Designing a minibinder against a bleomycin resistance protein

The chemical problem at this site is a surface where exposed nonpolar side chains lie among acidic and basic ones. A binder has to cover the greasy spots while offering partners to the charges, which are costly to strip of water. The target is the bleomycin resistance protein from Hyphomicrobiaceae, possibly just one domain of it, and the binder is an 82-residue minibinder.

Target sequence: MRMTATPDFPFMRAMPVLDCSDMAATIAFWRDKLGFDGATWGEPPTFAIMQRGTASIAFALMPKNKVAVSRNWAAYLYVKDVDVLYAEYEALGVELPHPPETRVYNCREFVVDDPDGHIIAFGQVLNPDPLGPGLGNRVGRDRKTAPP

Starting binder sequence: SRELVKRYLRVVAEEDAPDFERQADRVNKVVAKILGDDPEVVMDTYAEAVGETEDPDDRRQIARFAVRYAEKNGVSADKVFN

Structure prediction before any mutation:
Amino acid sequence: MRMTATPDFPFMRAMPVLDCSDMAATIAFWRDKLGFDGATWGEPPTFAIMQRGTASIAFALMPKNKVAVSRNWAAYLYVKDVDVLYAEYEALGVELPHPPETRVYNCREFVVDDPDGHIIAFGQVLNPDPLGPGLGNRVGRDRKTAPP
Amino acid sequence: SRELVKRYLRVVAEEDAPDFERQADRVNKVVAKILGDDPEVVMDTYAEAVGETEDPDDRRQIARFAVRYAEKNGVSADKVFN
């Protein structure tokens, strides 16, 4: 057996922390629609960590007028099979404005808005070779802006 | 649709979910939505997925989803056990 489980130097994974205005609604959405499982802190809860597989997202309760929502993705979650995940979410009644699209950076992805309007992207790297868009050979070739 | 469900089952069988019953109920709702909720079609598709899956742990997990579906729908799960 190789050391396949633990040695990601220096980082293991990231966990975004997002504001939410209604902790119960946020937990219900992420659990029941997106298939995450969660732990909460506080009574009533003021903080939650939602997990599915290796993905974690935390939510901190804020008054509605103080919730910060980006115009961009709040998180990009890499997934094993984006078409299968899309089908799951469609069957569960998630609002899905667009089907998965394959982008020039070789990721096939779709987005979901959470109850506060956080945009969550789900994407699959289509090239299992490390030469995905902007990575590997493209990265070396993209050094055209740097001397050969 | 049947190929999509089998592909889905192979992926979710690998998922290490903390609550089997919630996972299985989610999976079975998705399967029924894609295929239509006809127990014969669903169980046939589970049997195909089990038969096509080589990893013994994944096969057992797919069979466990099927058993829960069969229990809730009052049908036999025998065909997933070959």

All structures and outcomes here are computed, so statements about binding describe a predicted interface that no experiment has checked.

At the start, the binder's first helix lies against the target's Val84, Ala87 and Glu88 and reaches its Lys80, Asp81 and Asp83. The following loop meets target Arg52 and Asp37, and the second helix runs from target Arg31 to Ala91 and Leu92. Each candidate makes its replacements in the template, meaning the best design so far, and is judged against it.

Candidate 1. With E14Q and R26E in place, predicted binding is weaker than for the template. Binder Glu14, in the first helix, forms a salt bridge with target Lys80. Binder Arg26, in the second, bridges to target Glu88 and rests on Gly35 and Leu92, close to the like-charged Arg52. Neither new residue keeps a steady contact, and the binder adopts a different pose. Removing one charge and reversing another plausibly undoes the pairing, though their separate effects are unknown. Both replacements are dropped.

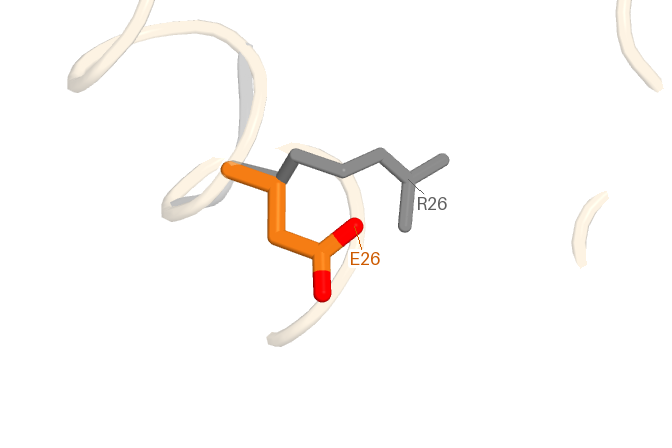
R26E, with the old binder laid onto the new pose, the old side chain in gray and the new one in orange; target residues would be blue, but none is close enough to be drawn. Here and below, any dashes link polar atoms that lie close in one sampled model; some don't hold up in repeat predictions, and the text doesn't count them.

Candidate 2. Judged against the template, V30P confers greatly diminished binding in the prediction. Binder Val30 sits in the second helix against target Glu88, Ala91 and Leu92. With proline there, the binder cannot be placed reliably. Proline lacks the amide hydrogen that a helix needs, so it probably distorts the backbone that presents the neighboring contact residues. Val30 stays.

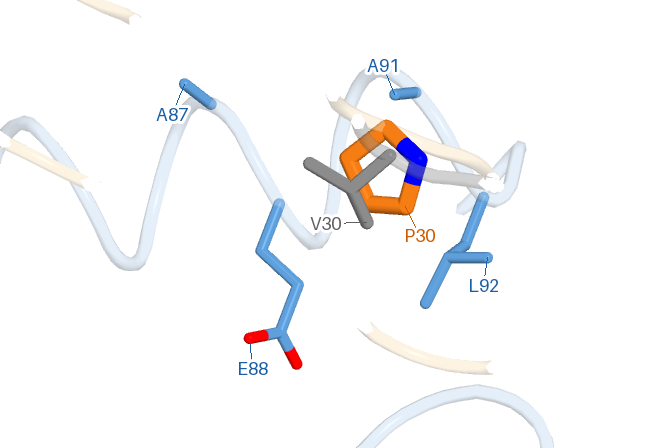
V30P with target Ala87, Glu88, Ala91 and Leu92.

Candidate 3. I'd call R7A a heavy loser for predicted binding. From the first helix, binder Arg7 forms salt bridges with target Asp81 and Asp83 and also leans on Val84. Alanine only grazes Val84 and has nothing to offer the carboxylates. Arginine seems to suit this spot because it combines a nonpolar stem with a charged tip. The template is unchanged.

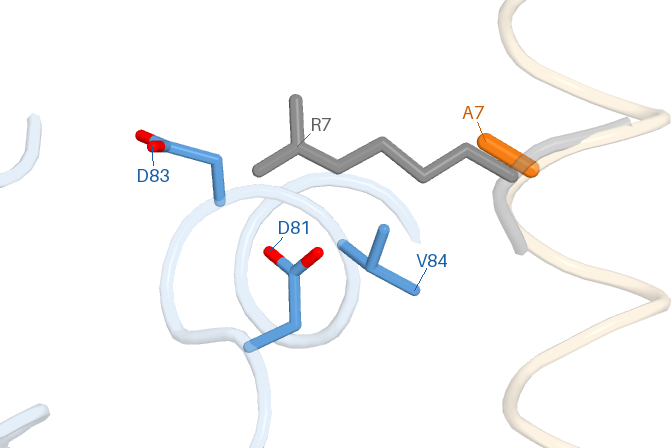
R7A with target Asp81, Asp83 and Val84.

Candidate 4. The D37G mutant shows enhanced binding in the model. This is the binder's own Asp37, in a loop, and neither it nor the glycine has a steady contact with the target. The contacts therefore leave the gain unexplained. Glycine might ease the loop's geometry, or losing a negative charge might help near an acidic site. D37G enters the template.

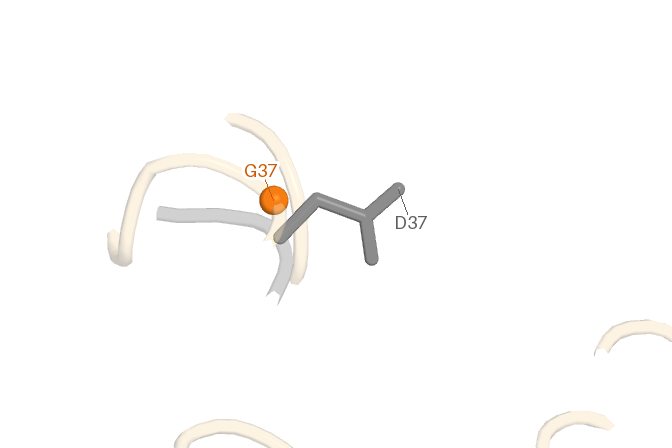
Binder replacement D37G, with no target residue near enough to be drawn.

Candidate 5. In terms of predicted binding, R7H makes the binder far inferior to the template. Histidine forms a hydrogen bond with target Asp81, but the arginine's salt bridges and its contact with Val84 are gone. Binder Leu4 also comes away from target Ala87. A shorter, mostly neutral side chain apparently cannot serve this pair of aspartates, even though it is polar. Arg7 stays.

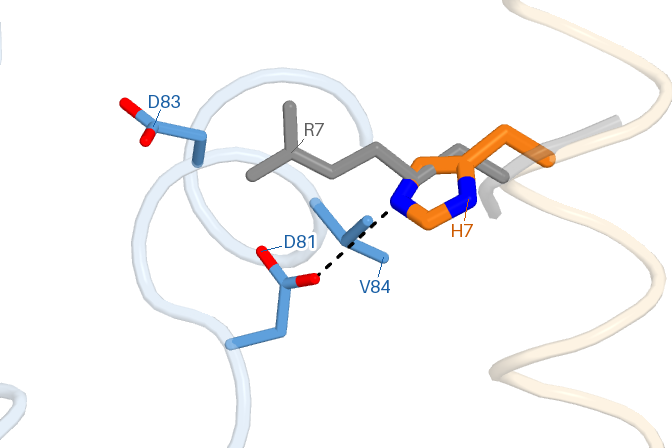
R7H with target Asp81, Asp83 and Val84.

Candidate 6. With R22E in place, binding is expected to be much weaker than for the template. Binder Arg22, in the second helix, forms a salt bridge with target Asp37, whereas glutamate puts a negative charge beside that same carboxylate. The bridge from binder Arg26 to target Glu88 disappears too, suggesting that the repulsion disturbs more of the helix. The replacement is discarded.

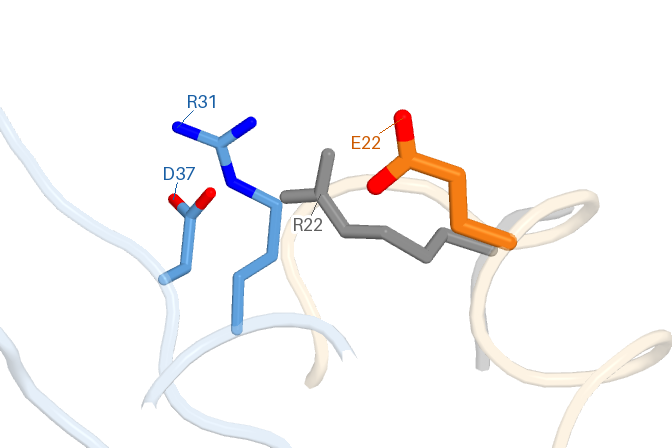
R22E with target Arg31 and Asp37.

Candidate 7. Measured against the template by prediction, D78A confers improved binding. Position 78 lies in the binder's fifth helix and has no steady contact with the target as either aspartate or alanine, so any explanation is indirect. Alanine is the better helix former, and, as with D37G, the binder sheds a negative charge. D78A is carried forward alongside D37G.

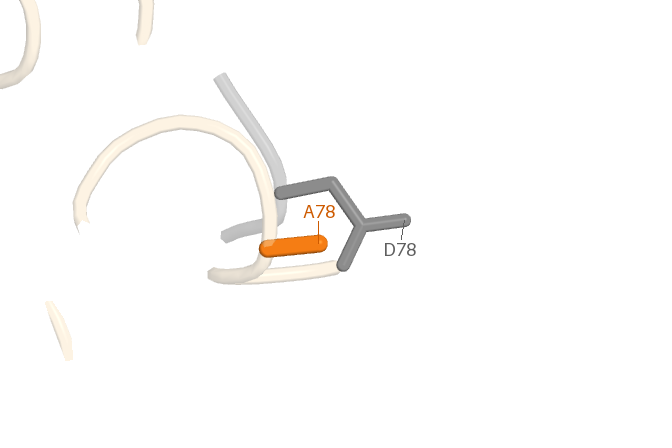
D78A, with no target residue near enough to be drawn.

Candidate 8. I'd call Y8R a major loser for modelled binding. Binder Tyr8, in the first helix, lies against target Val84 and Glu88 and makes a hydrogen bond to Glu88. Arginine could in principle pair with that glutamate, yet no dependable binding pose emerges. The tyrosine's shape and flat surface probably supply something that a flexible charged chain cannot. Tyr8 stays.

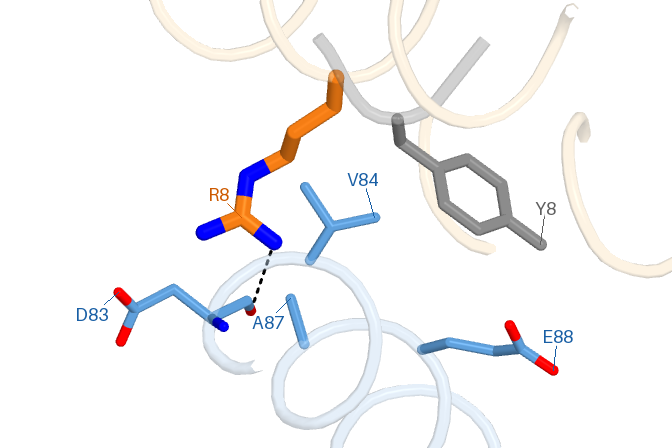
Y8R with target Asp83, Val84, Ala87 and Glu88.

Candidate 9. For mutant E15F, computed binding is diminished. Binder Glu15, in the loop after the first helix, forms a salt bridge with target Arg52, while phenylalanine finds no lasting partner. Binder Arg26 gains hydrogen bonds to the backbone of target Asp32 and Lys33, but these evidently do not make up for the lost charge pair. Glu15 is retained.

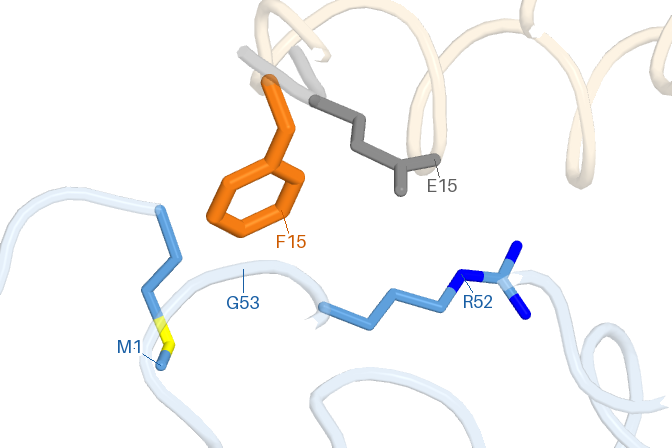
E15F with target Met1, Arg52 and Gly53.

Candidate 10. R26N makes the binder far inferior to the template in predicted binding. Binder Arg26 reaches across target Gly35 and Leu92 and pairs with Glu88, while asparagine merely brushes Arg31, Asp32 and Leu92. Removing the positive charge near target Arg52 brings no net benefit. Together with candidate 1, this suggests that the position needs both length and positive charge. Arg26 stays.

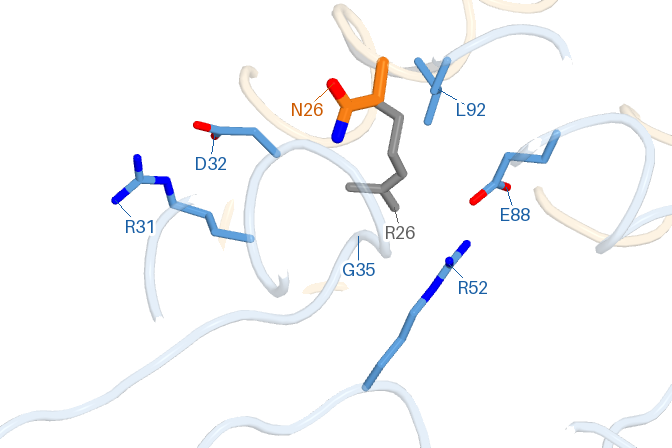
R26N with target Arg31, Asp32, Gly35, Arg52, Glu88 and Leu92.

Candidate 11. With R7F in place, modelled binding is much weaker than for the template. Phenylalanine keeps the contact with target Val84 but cannot pair with Asp81 or Asp83, and binder Leu4 loses target Ala87. Binder Arg26 picks up the backbone hydrogen bonds to target Asp32 and Lys33 and settles against Glu88, without rescuing the design. Covering Val84 appears to be only part of the job at position 7. The template stands.

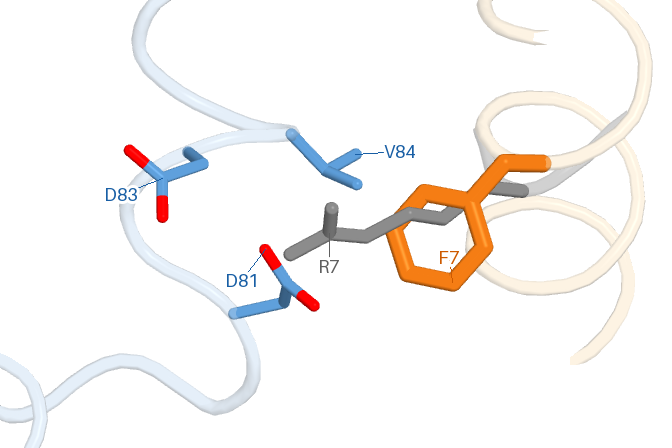
R7F with target Asp81, Asp83 and Val84.

Candidate 12. Relative to the template, Y8W confers sharply reduced predicted binding. Tryptophan reproduces the tyrosine's contacts with target Val84 and Glu88, including the hydrogen bond. Binder Leu4 even gains a contact with Val84, and binder Arg26 again bonds to the backbone of target Asp32 and Lys33. However, binder Arg7 loses its salt bridge with target Asp83. The larger ring may nudge its neighbor out of position, though the contacts explain only part of so large a drop. Tyr8 is kept.

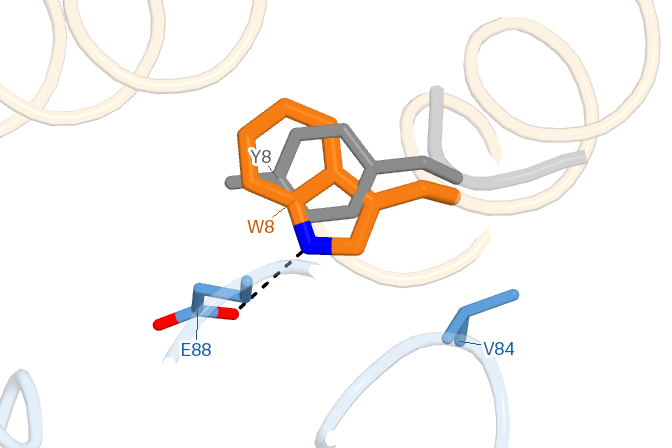
Y8W with target Val84 and Glu88.

Candidate 13. I'd call V30A with K33I a winner for predicted binding. Both positions lie in the binder's second helix. Ala30 keeps the valine's contacts with target Glu88 and Leu92 but gives up Ala91, which Ile33 touches as the lysine did. Binder Arg22 gains a hydrogen bond to the backbone of target Phe36, and binder Arg26 bonds to the backbone of target Asp32 and Lys33. A smaller residue at 30 may let the helix sit closer, and isoleucine is a natural partner for a methyl group, but neither can be credited alone. Both join the template.

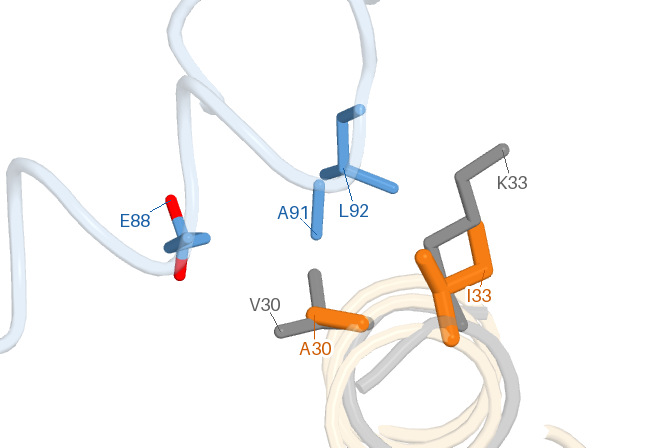
V30A and K33I with target Glu88, Ala91 and Leu92.

Candidate 14. In mutant R7M, expected binding is severely diminished. Methionine mimics the arginine's stem and still touches target Val84, but the salt bridges to Asp81 and Asp83 vanish. Binder Ile34 gains a contact with target Ala91, while binder Arg22 and Arg26 lose the backbone hydrogen bonds they have just acquired. Length without charge seems insufficient, and the effect reaches the second helix. Arg7 remains.

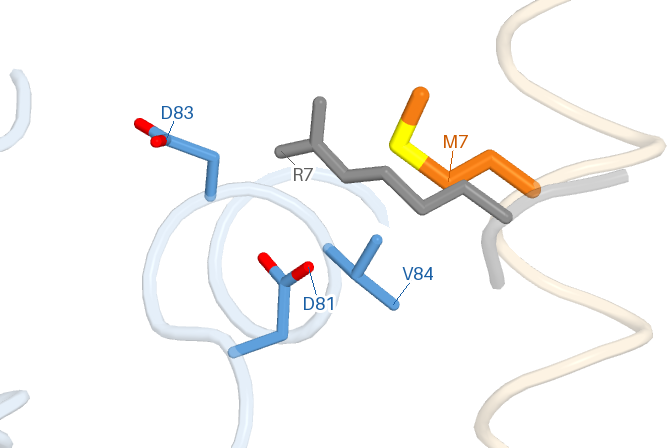
R7M with target Asp81, Asp83 and Val84.

Candidate 15. In predicted binding, R22E with I33S leaves the binder far inferior to the template. In this template, binder Arg22 pairs with target Asp37, bonds to the backbone of Arg31 and Phe36, and lies against Arg31 despite their like charges. Glutamate holds none of these contacts, although binder Ser33 still touches target Ala91. Binder Leu4 also loses target Ala87, Glu15 no longer nestles against target Arg52, and Arg26 loses its bond to the backbone of target Asp32. Candidate 6 makes R22E the likely main cause, but the serine's share is unknown. Neither is kept.

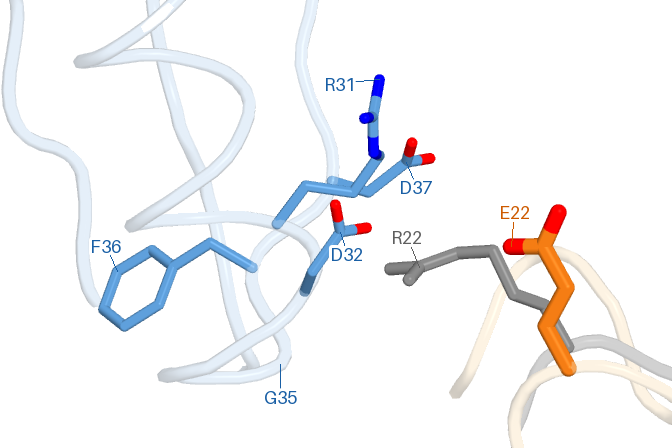
R22E with target Arg31, Asp32, Gly35, Phe36 and Asp37.

Candidate 16. With E15L and R22E in place, computed binding is weaker than for the template. Binder Leu15 still rests against target Arg52 but forfeits the glutamate's salt bridge. Binder Glu22 gives up the arginine's contacts and again sits near the like-charged target Asp37. The drop is milder than in the other R22E candidates, for reasons the contacts do not reveal, and E15L is not tested alone. Both are dropped.

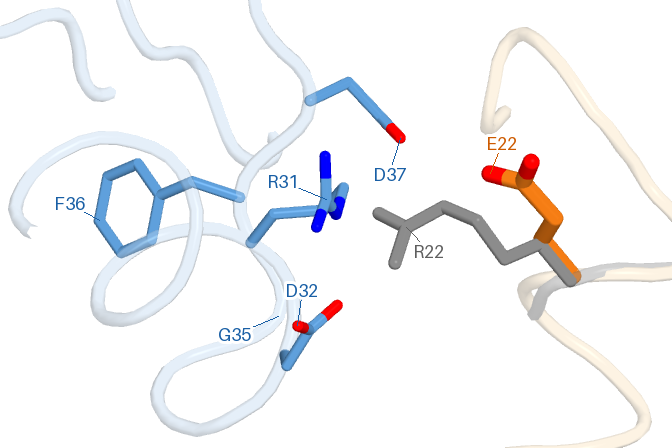
R22E with target Arg31, Asp32, Gly35, Phe36 and Asp37.

Candidate 17. Judged against the template, V11T confers essentially no change in predicted binding. Binder Val11, in the first helix, touches target Val84, and threonine does the same. The two side chains have similar branched shapes, so fit probably matters more here than a fully nonpolar surface. The template keeps Val11.

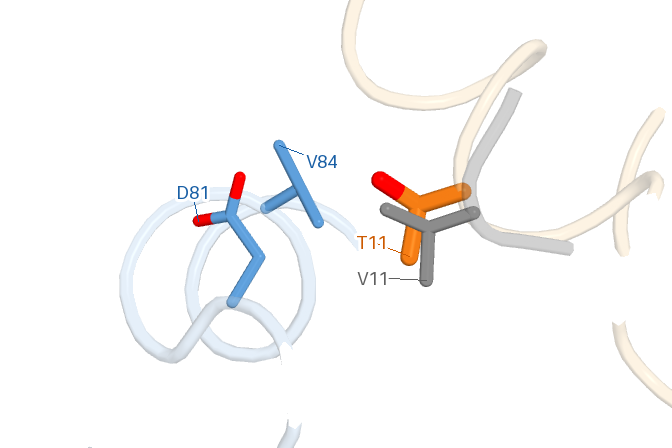
V11T with target Asp81 and Val84.

Candidate 18. I'd call R7F, now made in the template carrying Ala30 and Ile33, a heavy loser for predicted binding. Phenylalanine removes the charge that pairs with target Asp81 and Asp83, and this time no reliable pose is found. The improved second helix apparently cannot compensate for the loss of binder Arg7, which stays.

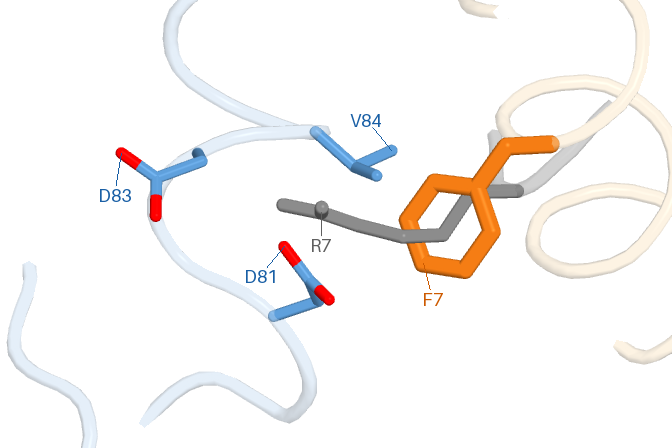
R7F with target Asp81, Asp83 and Val84.

Candidate 19. For mutant K29R, modelled binding is about preserved. Binder Lys29, in the second helix, lies against target Leu92, and so does arginine. The contact probably uses the nonpolar stem that both residues share, leaving the type of charged tip unimportant. The template keeps Lys29.

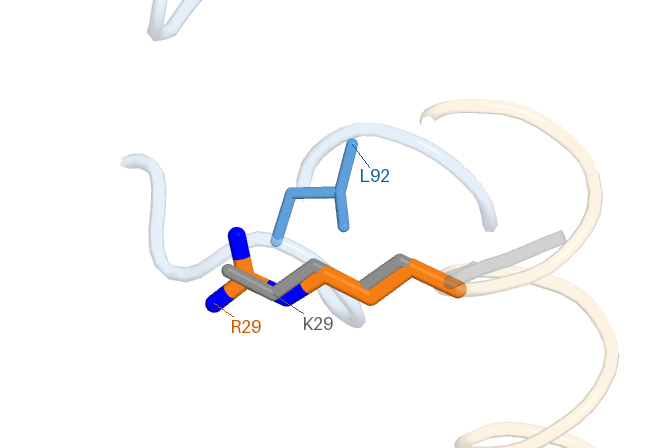
K29R with target Leu92.

The best design overall is candidate 13, which carries V30A, K33I, D37G and D78A. Its predicted binding is far better than that of the starting design, and its interface is modelled with confidence.

Final binder sequence: SRELVKRYLRVVAEEDAPDFERQADRVNKAVAIILGGDPEVVMDTYAEAVGETEDPDDRRQIARFAVRYAEKNGVSAAKVFN

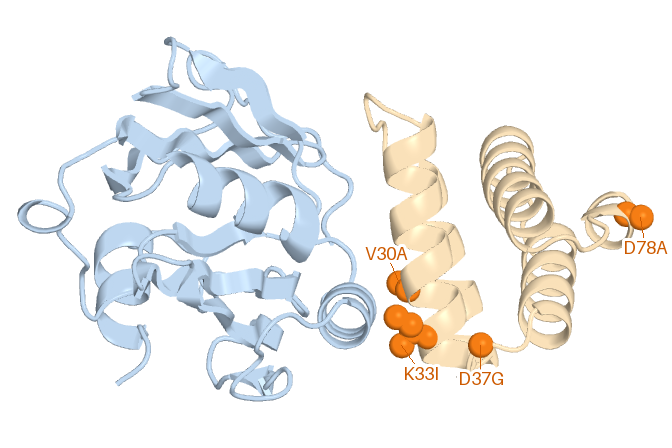
The whole final complex, with the target in pale blue, the binder in pale orange and the side chains that differ from the start as orange spheres.

The predictions favor a binder that pairs the target's charges with long side chains while covering the nonpolar residues between them. Arginine is preferred at binder position 7 for target Asp81 and Asp83, at 22 for target Asp37 and the nearby backbone, and at 26 for target Glu88. Tyrosine at 8 fits target Val84 and Glu88 better than either tryptophan or arginine. Glutamate at 15 suits target Arg52, and glutamate at 14 pairs with target Lys80, although its contribution is never isolated.

The nonpolar contacts appear more tolerant. Valine or threonine serves at binder position 11, and lysine or arginine at 29. Alanine at 30 and isoleucine at 33 are favored as a pair against target Ala91 and Leu92, with binder Leu4 and Ile34 covering target Ala87. Away from the interface, glycine at 37 and alanine at 78 are preferred to aspartate, for uncertain reasons. The predictions argue against neutralizing or reversing the key arginines, trading salt bridges for hydrophobic bulk, and putting proline into the second helix.